Q: The target is Stage V sporulation protein G from Bacillota: MQISEVRLKKRDGDDKFLASGSITFEGMFVVSGIKVMRAKSGDLFVAYPSWKNSDGEYKDVCFPMTKALREDINMQVLSKYEEL

The starting antibody Fv is: VH: QVQLVQSGAEVKKPGSSVKVSCKASGYTFILYAISWVRQAPGQGLEWMGRIQPYNDDTNYAQKFQGRVTITADKSTSTAYMELSSLRSEDTAVYYCARRFMLSPGVGILDYWGQGTTVTVSS VL: QSVLTQPPSASGTPGQRVTISCSGSSSKFGRYAINWYQQLPGTAPKLLIYDDSFRFRGVPDRFSGSKSGTSASLAISGLQSEDEADYYCAAFDESLDVTVFGGGIKLTVL

A: Every structure and every change in binding discussed here is computed, not measured.

Q: Numbering each chain sequentially, true or false: heavy F100L+G107Y would outperform the starting design in predicted binding.

A: True, it is predicted to bind better and becomes the parent. In CDR-H3, Leu100 keeps the phenylalanine's contact with target Met75 but loses Leu78. Heavy Tyr107, replacing a glycine with no steady contact, lies against target Ser41 and Asp43 and hydrogen-bonds to the serine. The pose shifts, bringing heavy Met101 against target Ala39 and Phe45 while breaking heavy Arg98's salt bridge to target Glu82. The tyrosine's reach may help, but neither mutation can take the credit alone.

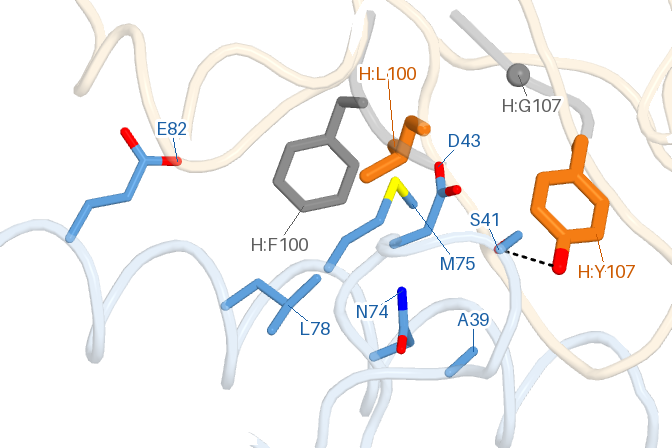
Heavy F100L+G107Y, with old side chains gray, new ones orange, and target residues including Ser41, Asp43, Met75 and Leu78 blue. Only one of the repeated predictions is pictured each time, with dashes for its possible hydrogen bonds; a bond that most other predictions lack is treated as absent in the text.

Q: Does heavy L31F+Y54R hurt or help predicted binding?

A: It hurts badly in the model. In CDR-H1, Phe31 keeps leucine's packing against target Leu44 and Tyr81 but loses Glu82. In CDR-H2, Tyr54 rests on target Arg38 and Gly42. Arginine there gives up Gly42 and gains a salt bridge to target Asp15, but brings its positive charge close to Arg38, which may outweigh the gain.

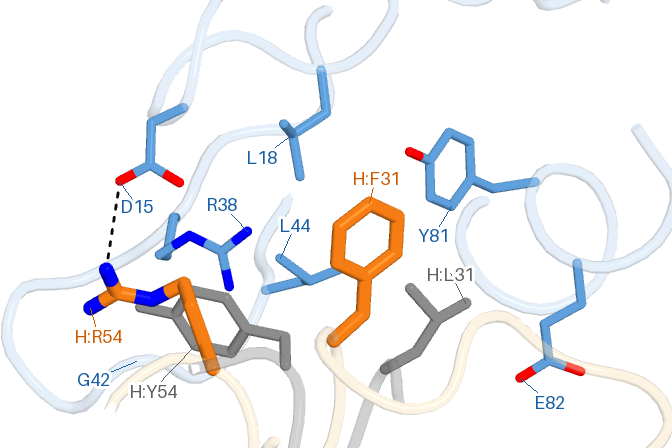
Heavy L31F+Y54R with target Asp15, Arg38, Gly42, Leu44 and Tyr81.

Q: Is predicted binding preserved with heavy L31F alone?

A: No, it is predicted to fall. The ring adds contact with target Leu18 and Arg38 while leaving Glu82. The pose shifts and polar contacts are traded: heavy Tyr54 regains a hydrogen bond to target Asp15, for instance, while heavy Gln52 loses those to target Ser41 and Asp43. Extra hydrophobic bulk here apparently does not pay.

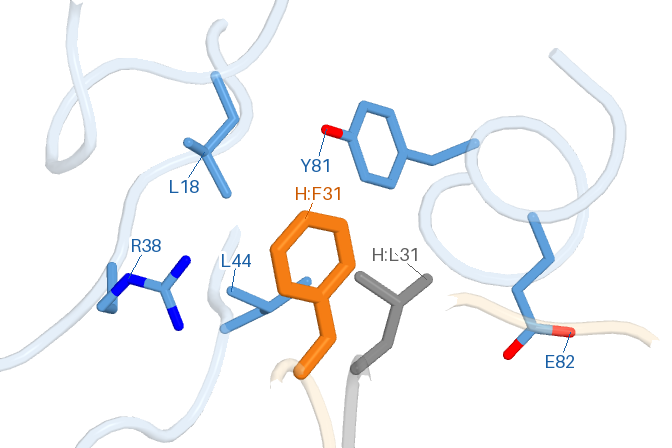
Heavy L31F with target Leu18, Arg38, Leu44, Tyr81 and Glu82.

Q: True or false: heavy L102N would be expected to outperform the parent.

A: False, it is expected to underperform. This CDR-H3 leucine only grazes target Arg70, Glu71 and Asn74, and asparagine just brushes Arg70 and Asn74. Such faint contacts do not explain the loss well.

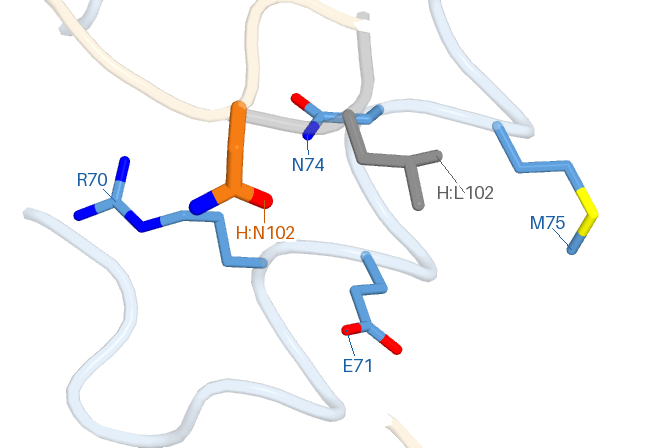
Heavy L102N with target Arg70, Glu71, Asn74 and Met75.

Q: Say whether heavy Y54W hurts or helps in the model.

A: It hurts predicted binding greatly. The parent's tyrosine fits against target Arg38 and Gly42, whereas the tryptophan design cannot be placed reliably on the target. The larger ring may not fit there.

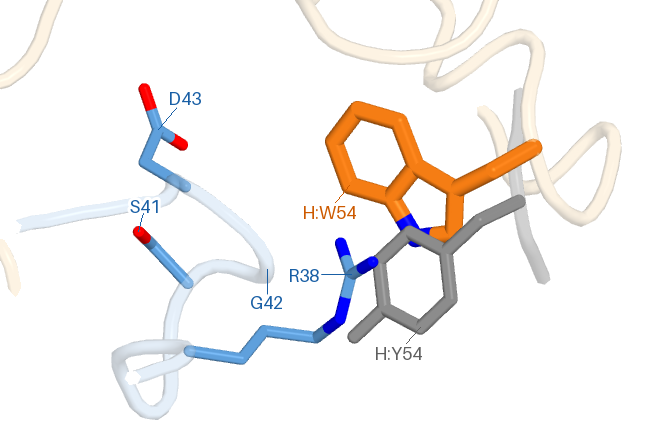
Heavy Y54W with target Arg38, Ser41, Gly42 and Asp43.

Q: Is modelled binding preserved with light D51Y+F54Y?

A: No, the prediction drops sharply. In the parent's CDR-L2, Asp51 forms a salt bridge with target Lys67, and light Phe54 leans on the same lysine. The mutations remove that negative charge and add bulk, but with the resulting pose uncertain, the cause is unclear.

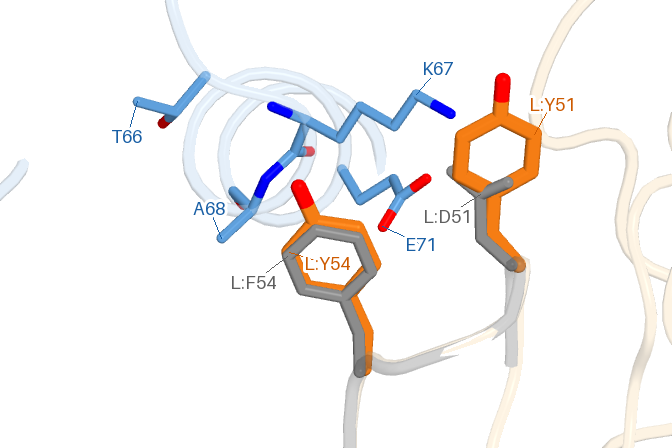
Light D51Y+F54Y laid onto the parent's pose, with target Thr66, Lys67, Ala68 and Glu71.

Q: True or false: heavy Y54Q+R99L would beat the parent in predicted binding.

A: False, it is predicted to fall far short, with no dependable pose. Glutamine removes the ring that covers target Arg38 and Gly42, and leucine cannot reproduce the salt bridge from CDR-H3 Arg99 to target Asp43. Either loss could be responsible.

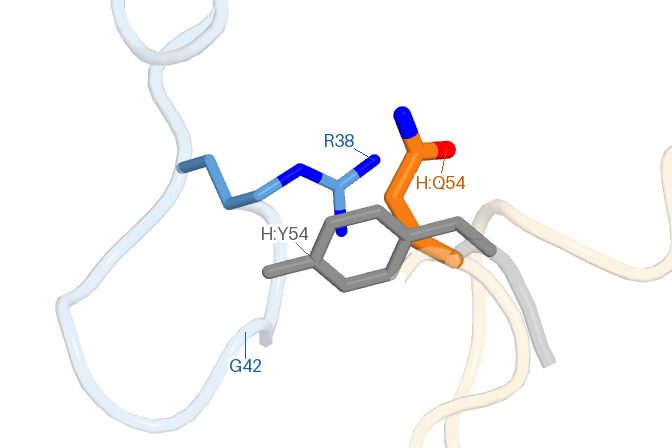
Heavy Y54Q with target Arg38 and Gly42.

Q: Is heavy L31D expected to hurt or help?

A: It helps predicted binding greatly, and this design becomes the parent. Leucine offers only packing, against target Leu44, Tyr81 and Glu82. Aspartate still touches Leu44, but forms a salt bridge with target Arg38 and a hydrogen bond with Tyr81. As the pose shifts, heavy Ile30's backbone hydrogen-bonds to that arginine and heavy Tyr54 to target Asp15, though heavy Thr28 and Gln52 lose hydrogen bonds. A small acid probably suits this spot because it complements the arginine's charge, which neither leucine nor phenylalanine can do.

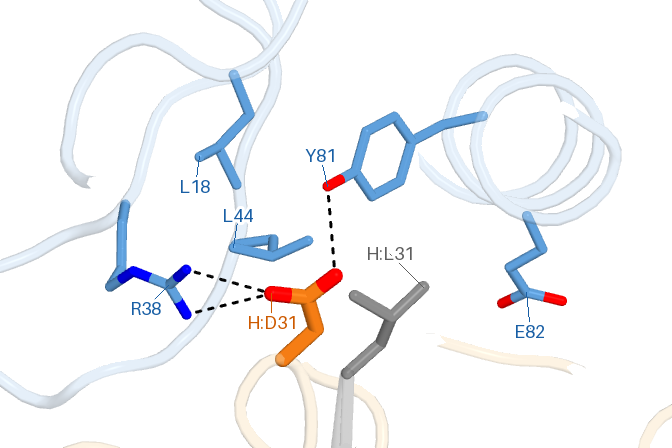
Heavy L31D with target Leu18, Arg38, Leu44, Tyr81 and Glu82.

Q: Does heavy M101H preserve predicted binding?

A: No, it is much reduced in the model. Met101 in CDR-H3 lies against target Asp43, and the histidine design finds no convincing placement. In this parent, a rigid polar ring may be harder to accommodate than flexible methionine.

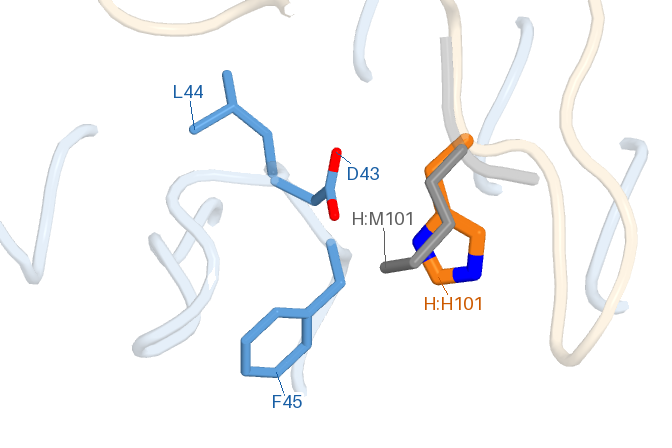
Heavy M101H laid onto the parent's pose, with target Asp43, Leu44 and Phe45.

Q: True or false: heavy S103P would be predicted to outperform the parent.

A: False, its computed binding is far worse and its pose unreliable. Ser103 in CDR-H3 touches and hydrogen-bonds to target Glu71. Proline has no hydrogen-bond donor and restricts the backbone, so it may both remove that bond and distort the loop.

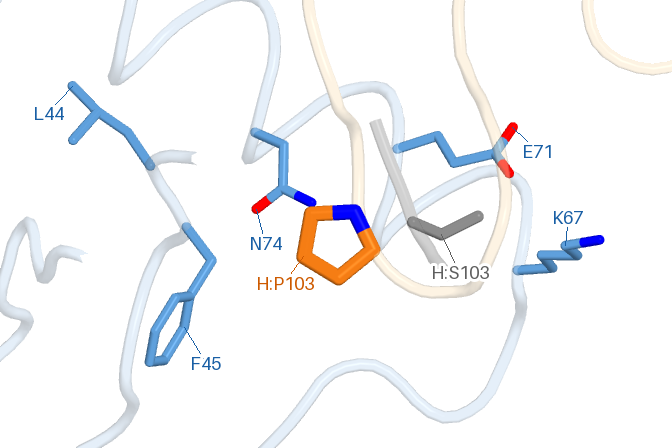
Heavy S103P laid onto the parent's pose, with target Lys67, Glu71 and Asn74.

Q: Say whether heavy D31A+L102Y hurts or helps modelled binding.

A: It hurts severely, and the model cannot settle on a pose. Alanine cannot keep aspartate's bonds to target Arg38 and Tyr81. Heavy Leu102, which in this parent nestles against target Glu71 and Met75 and hydrogen-bonds through its backbone to Asn74, becomes a bulkier ring. Lost charge pairing and crowding are both plausible causes.

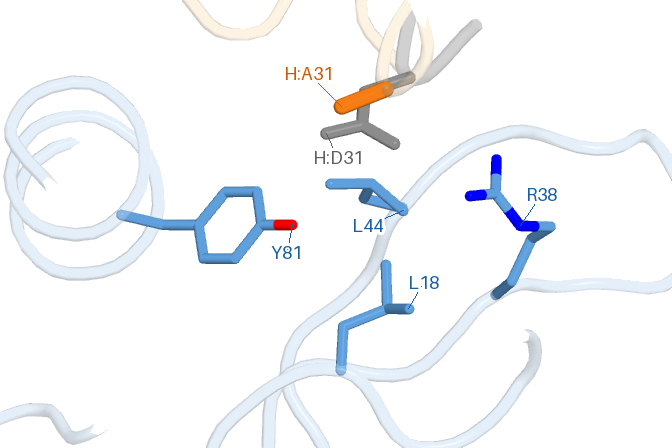
Heavy D31A with target Leu18, Arg38, Leu44 and Tyr81.

Q: Is binding expected to be preserved with heavy Y107E?

A: No, it is expected to weaken. Tyrosine rests against target Asp43 and hydrogen-bonds to it, whereas glutamate makes no lasting contact, perhaps because the acids repel. Heavy Ser103 also loses its packing against target Glu71.

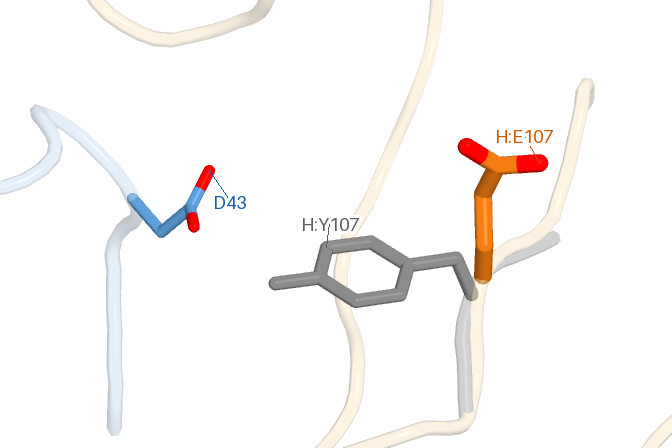
Heavy Y107E with target Asp43.

Q: True or false: heavy Y32R would outdo the parent in the predictions.

A: True, predicted binding improves, making this the new parent. The CDR-H1 tyrosine touches and hydrogen-bonds to target Glu82. Arginine forms a salt bridge instead, and heavy Tyr27 comes to lie against the same glutamate. The charge pairing seems to outweigh the costs: heavy Asp31 loses its hydrogen bond to target Tyr81, and heavy Tyr107 lets go of target Asp43.

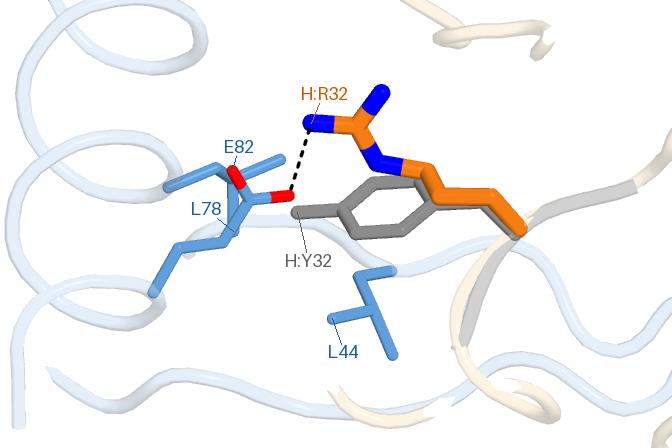
Heavy Y32R with target Leu44, Leu78 and Glu82.

Q: On this parent, does heavy M101H hurt or help?

A: Neither: predicted binding is about the same, so methionine stays. Histidine sits against target Asp43 just as methionine does, with some packing rearranged nearby. Since the same mutation is so costly before heavy Y32R, the arginine may steady the interface enough to tolerate it.

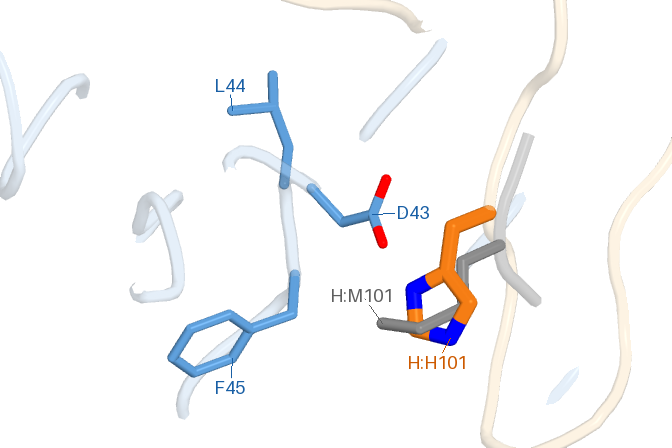
Heavy M101H with target Asp43, Leu44 and Phe45.

Q: Is predicted binding preserved with heavy M101E?

A: No, it falls steeply in the model. Glutamate keeps methionine's contact with target Asp43, but sets one negative charge beside another. Repulsion is the likely cause, given that this parent accepts histidine.

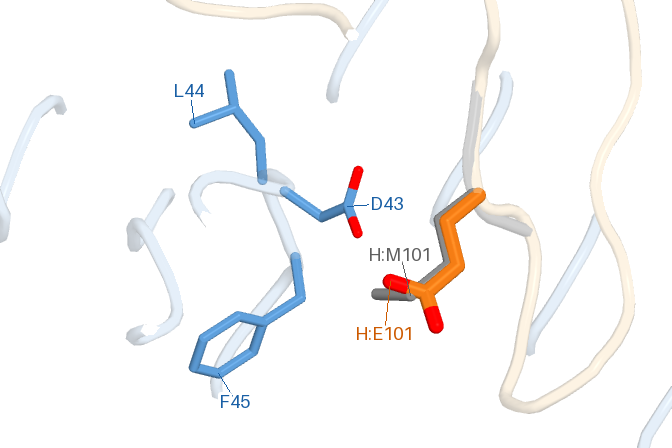
Heavy M101E with target Asp43, Leu44 and Phe45.

Q: True or false: light F54Y would outperform the parent in computed binding.

A: False, the two are predicted to tie, and the parent stays. Either ring rests on target Ala68, and the added hydroxyl appears to find no partner.

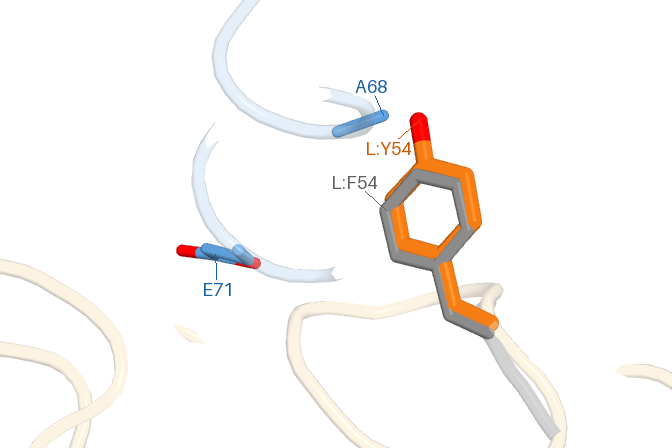
Light F54Y with target Ala68 and Glu71.

Q: Does light D51Y+R57S hurt or help in the model?

A: Neither: expected binding hardly moves, and the mutations are not kept. Light Tyr51 lies against target Lys67 and Glu71, giving up aspartate's salt bridge to the lysine but also its like-charge approach to the glutamate, so the effects may cancel. Also in CDR-L2, Arg57 only skims target Met75, and serine makes no steady contact.

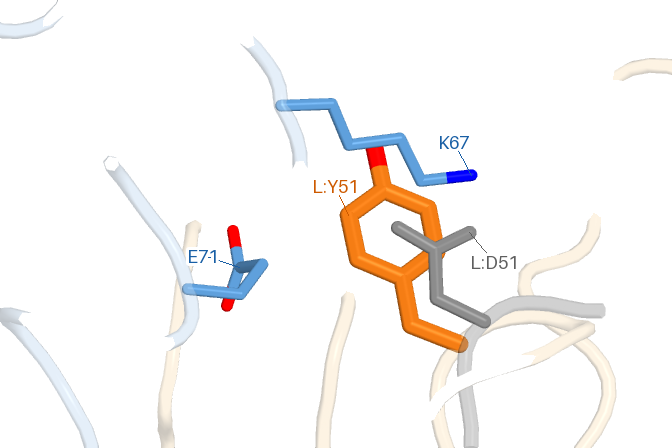
Light D51Y with target Lys67 and Glu71.

Q: Is predicted binding preserved with light R57Y?

A: No, it is predicted to be far weaker, with no trustworthy pose. Arginine's glancing contact with target Met75 does not explain so large a loss. Serine is tolerated alongside light D51Y, so the ring's bulk may be the problem.

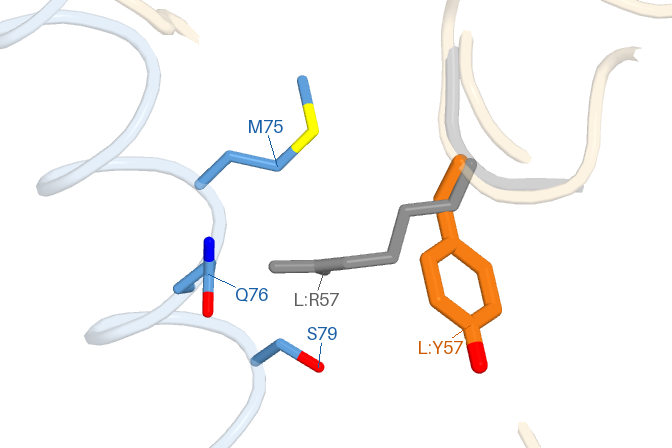
Light R57Y laid onto the parent's pose, with target Met75, Gln76 and Ser79.

Q: Which design ranks highest overall?

A: The one carrying heavy L31D+Y32R+F100L+G107Y, with the light chain unchanged. It is predicted to bind far better than the start, and its interface is modelled with confidence.

Its sequence is: VH: QVQLVQSGAEVKKPGSSVKVSCKASGYTFIDRAISWVRQAPGQGLEWMGRIQPYNDDTNYAQKFQGRVTITADKSTSTAYMELSSLRSEDTAVYYCARRLMLSPGVYILDYWGQGTTVTVSS VL: QSVLTQPPSASGTPGQRVTISCSGSSSKFGRYAINWYQQLPGTAPKLLIYDDSFRFRGVPDRFSGSKSGTSASLAISGLQSEDEADYYCAAFDESLDVTVFGGGIKLTVL

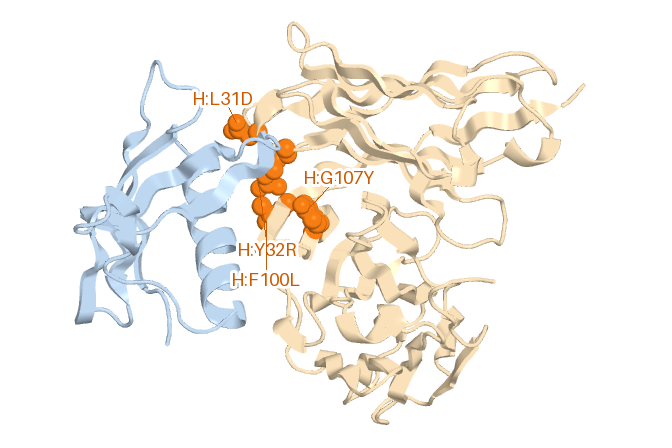
The whole final complex, with the target pale blue, the binder pale orange, and side chains that differ from the start as orange spheres.

Q: What does this target want from a binder?

A: The predictions favor matched charges: a small acid at heavy 31 for target Arg38, arginines at heavy 32 and 98 for target Glu82, and arginine at heavy 99 for target Asp43. Of these, only heavy 31 and 32 are supported by single mutations. They also favor heavy Tyr54 against target Asp15, Arg38 and Gly42, and hydrophobic heavy Leu102 with hydrogen-bonding heavy Ser103 along the target helix bearing Glu71, Asn74 and Met75. Heavy Leu100 and Tyr107 help as a pair, though neither keeps a steady contact in the final complex. Light-chain aromatics complete the interface, with light Tyr50 and Phe56 on target Met75, and phenylalanine or tyrosine at light 54 on target Ala68.

The predictions disfavor acids at heavy 101 or 107, near target Asp43. They also argue against phenylalanine at heavy 31, tryptophan at heavy 54, asparagine at heavy 102, proline at heavy 103 and tyrosine at light 57.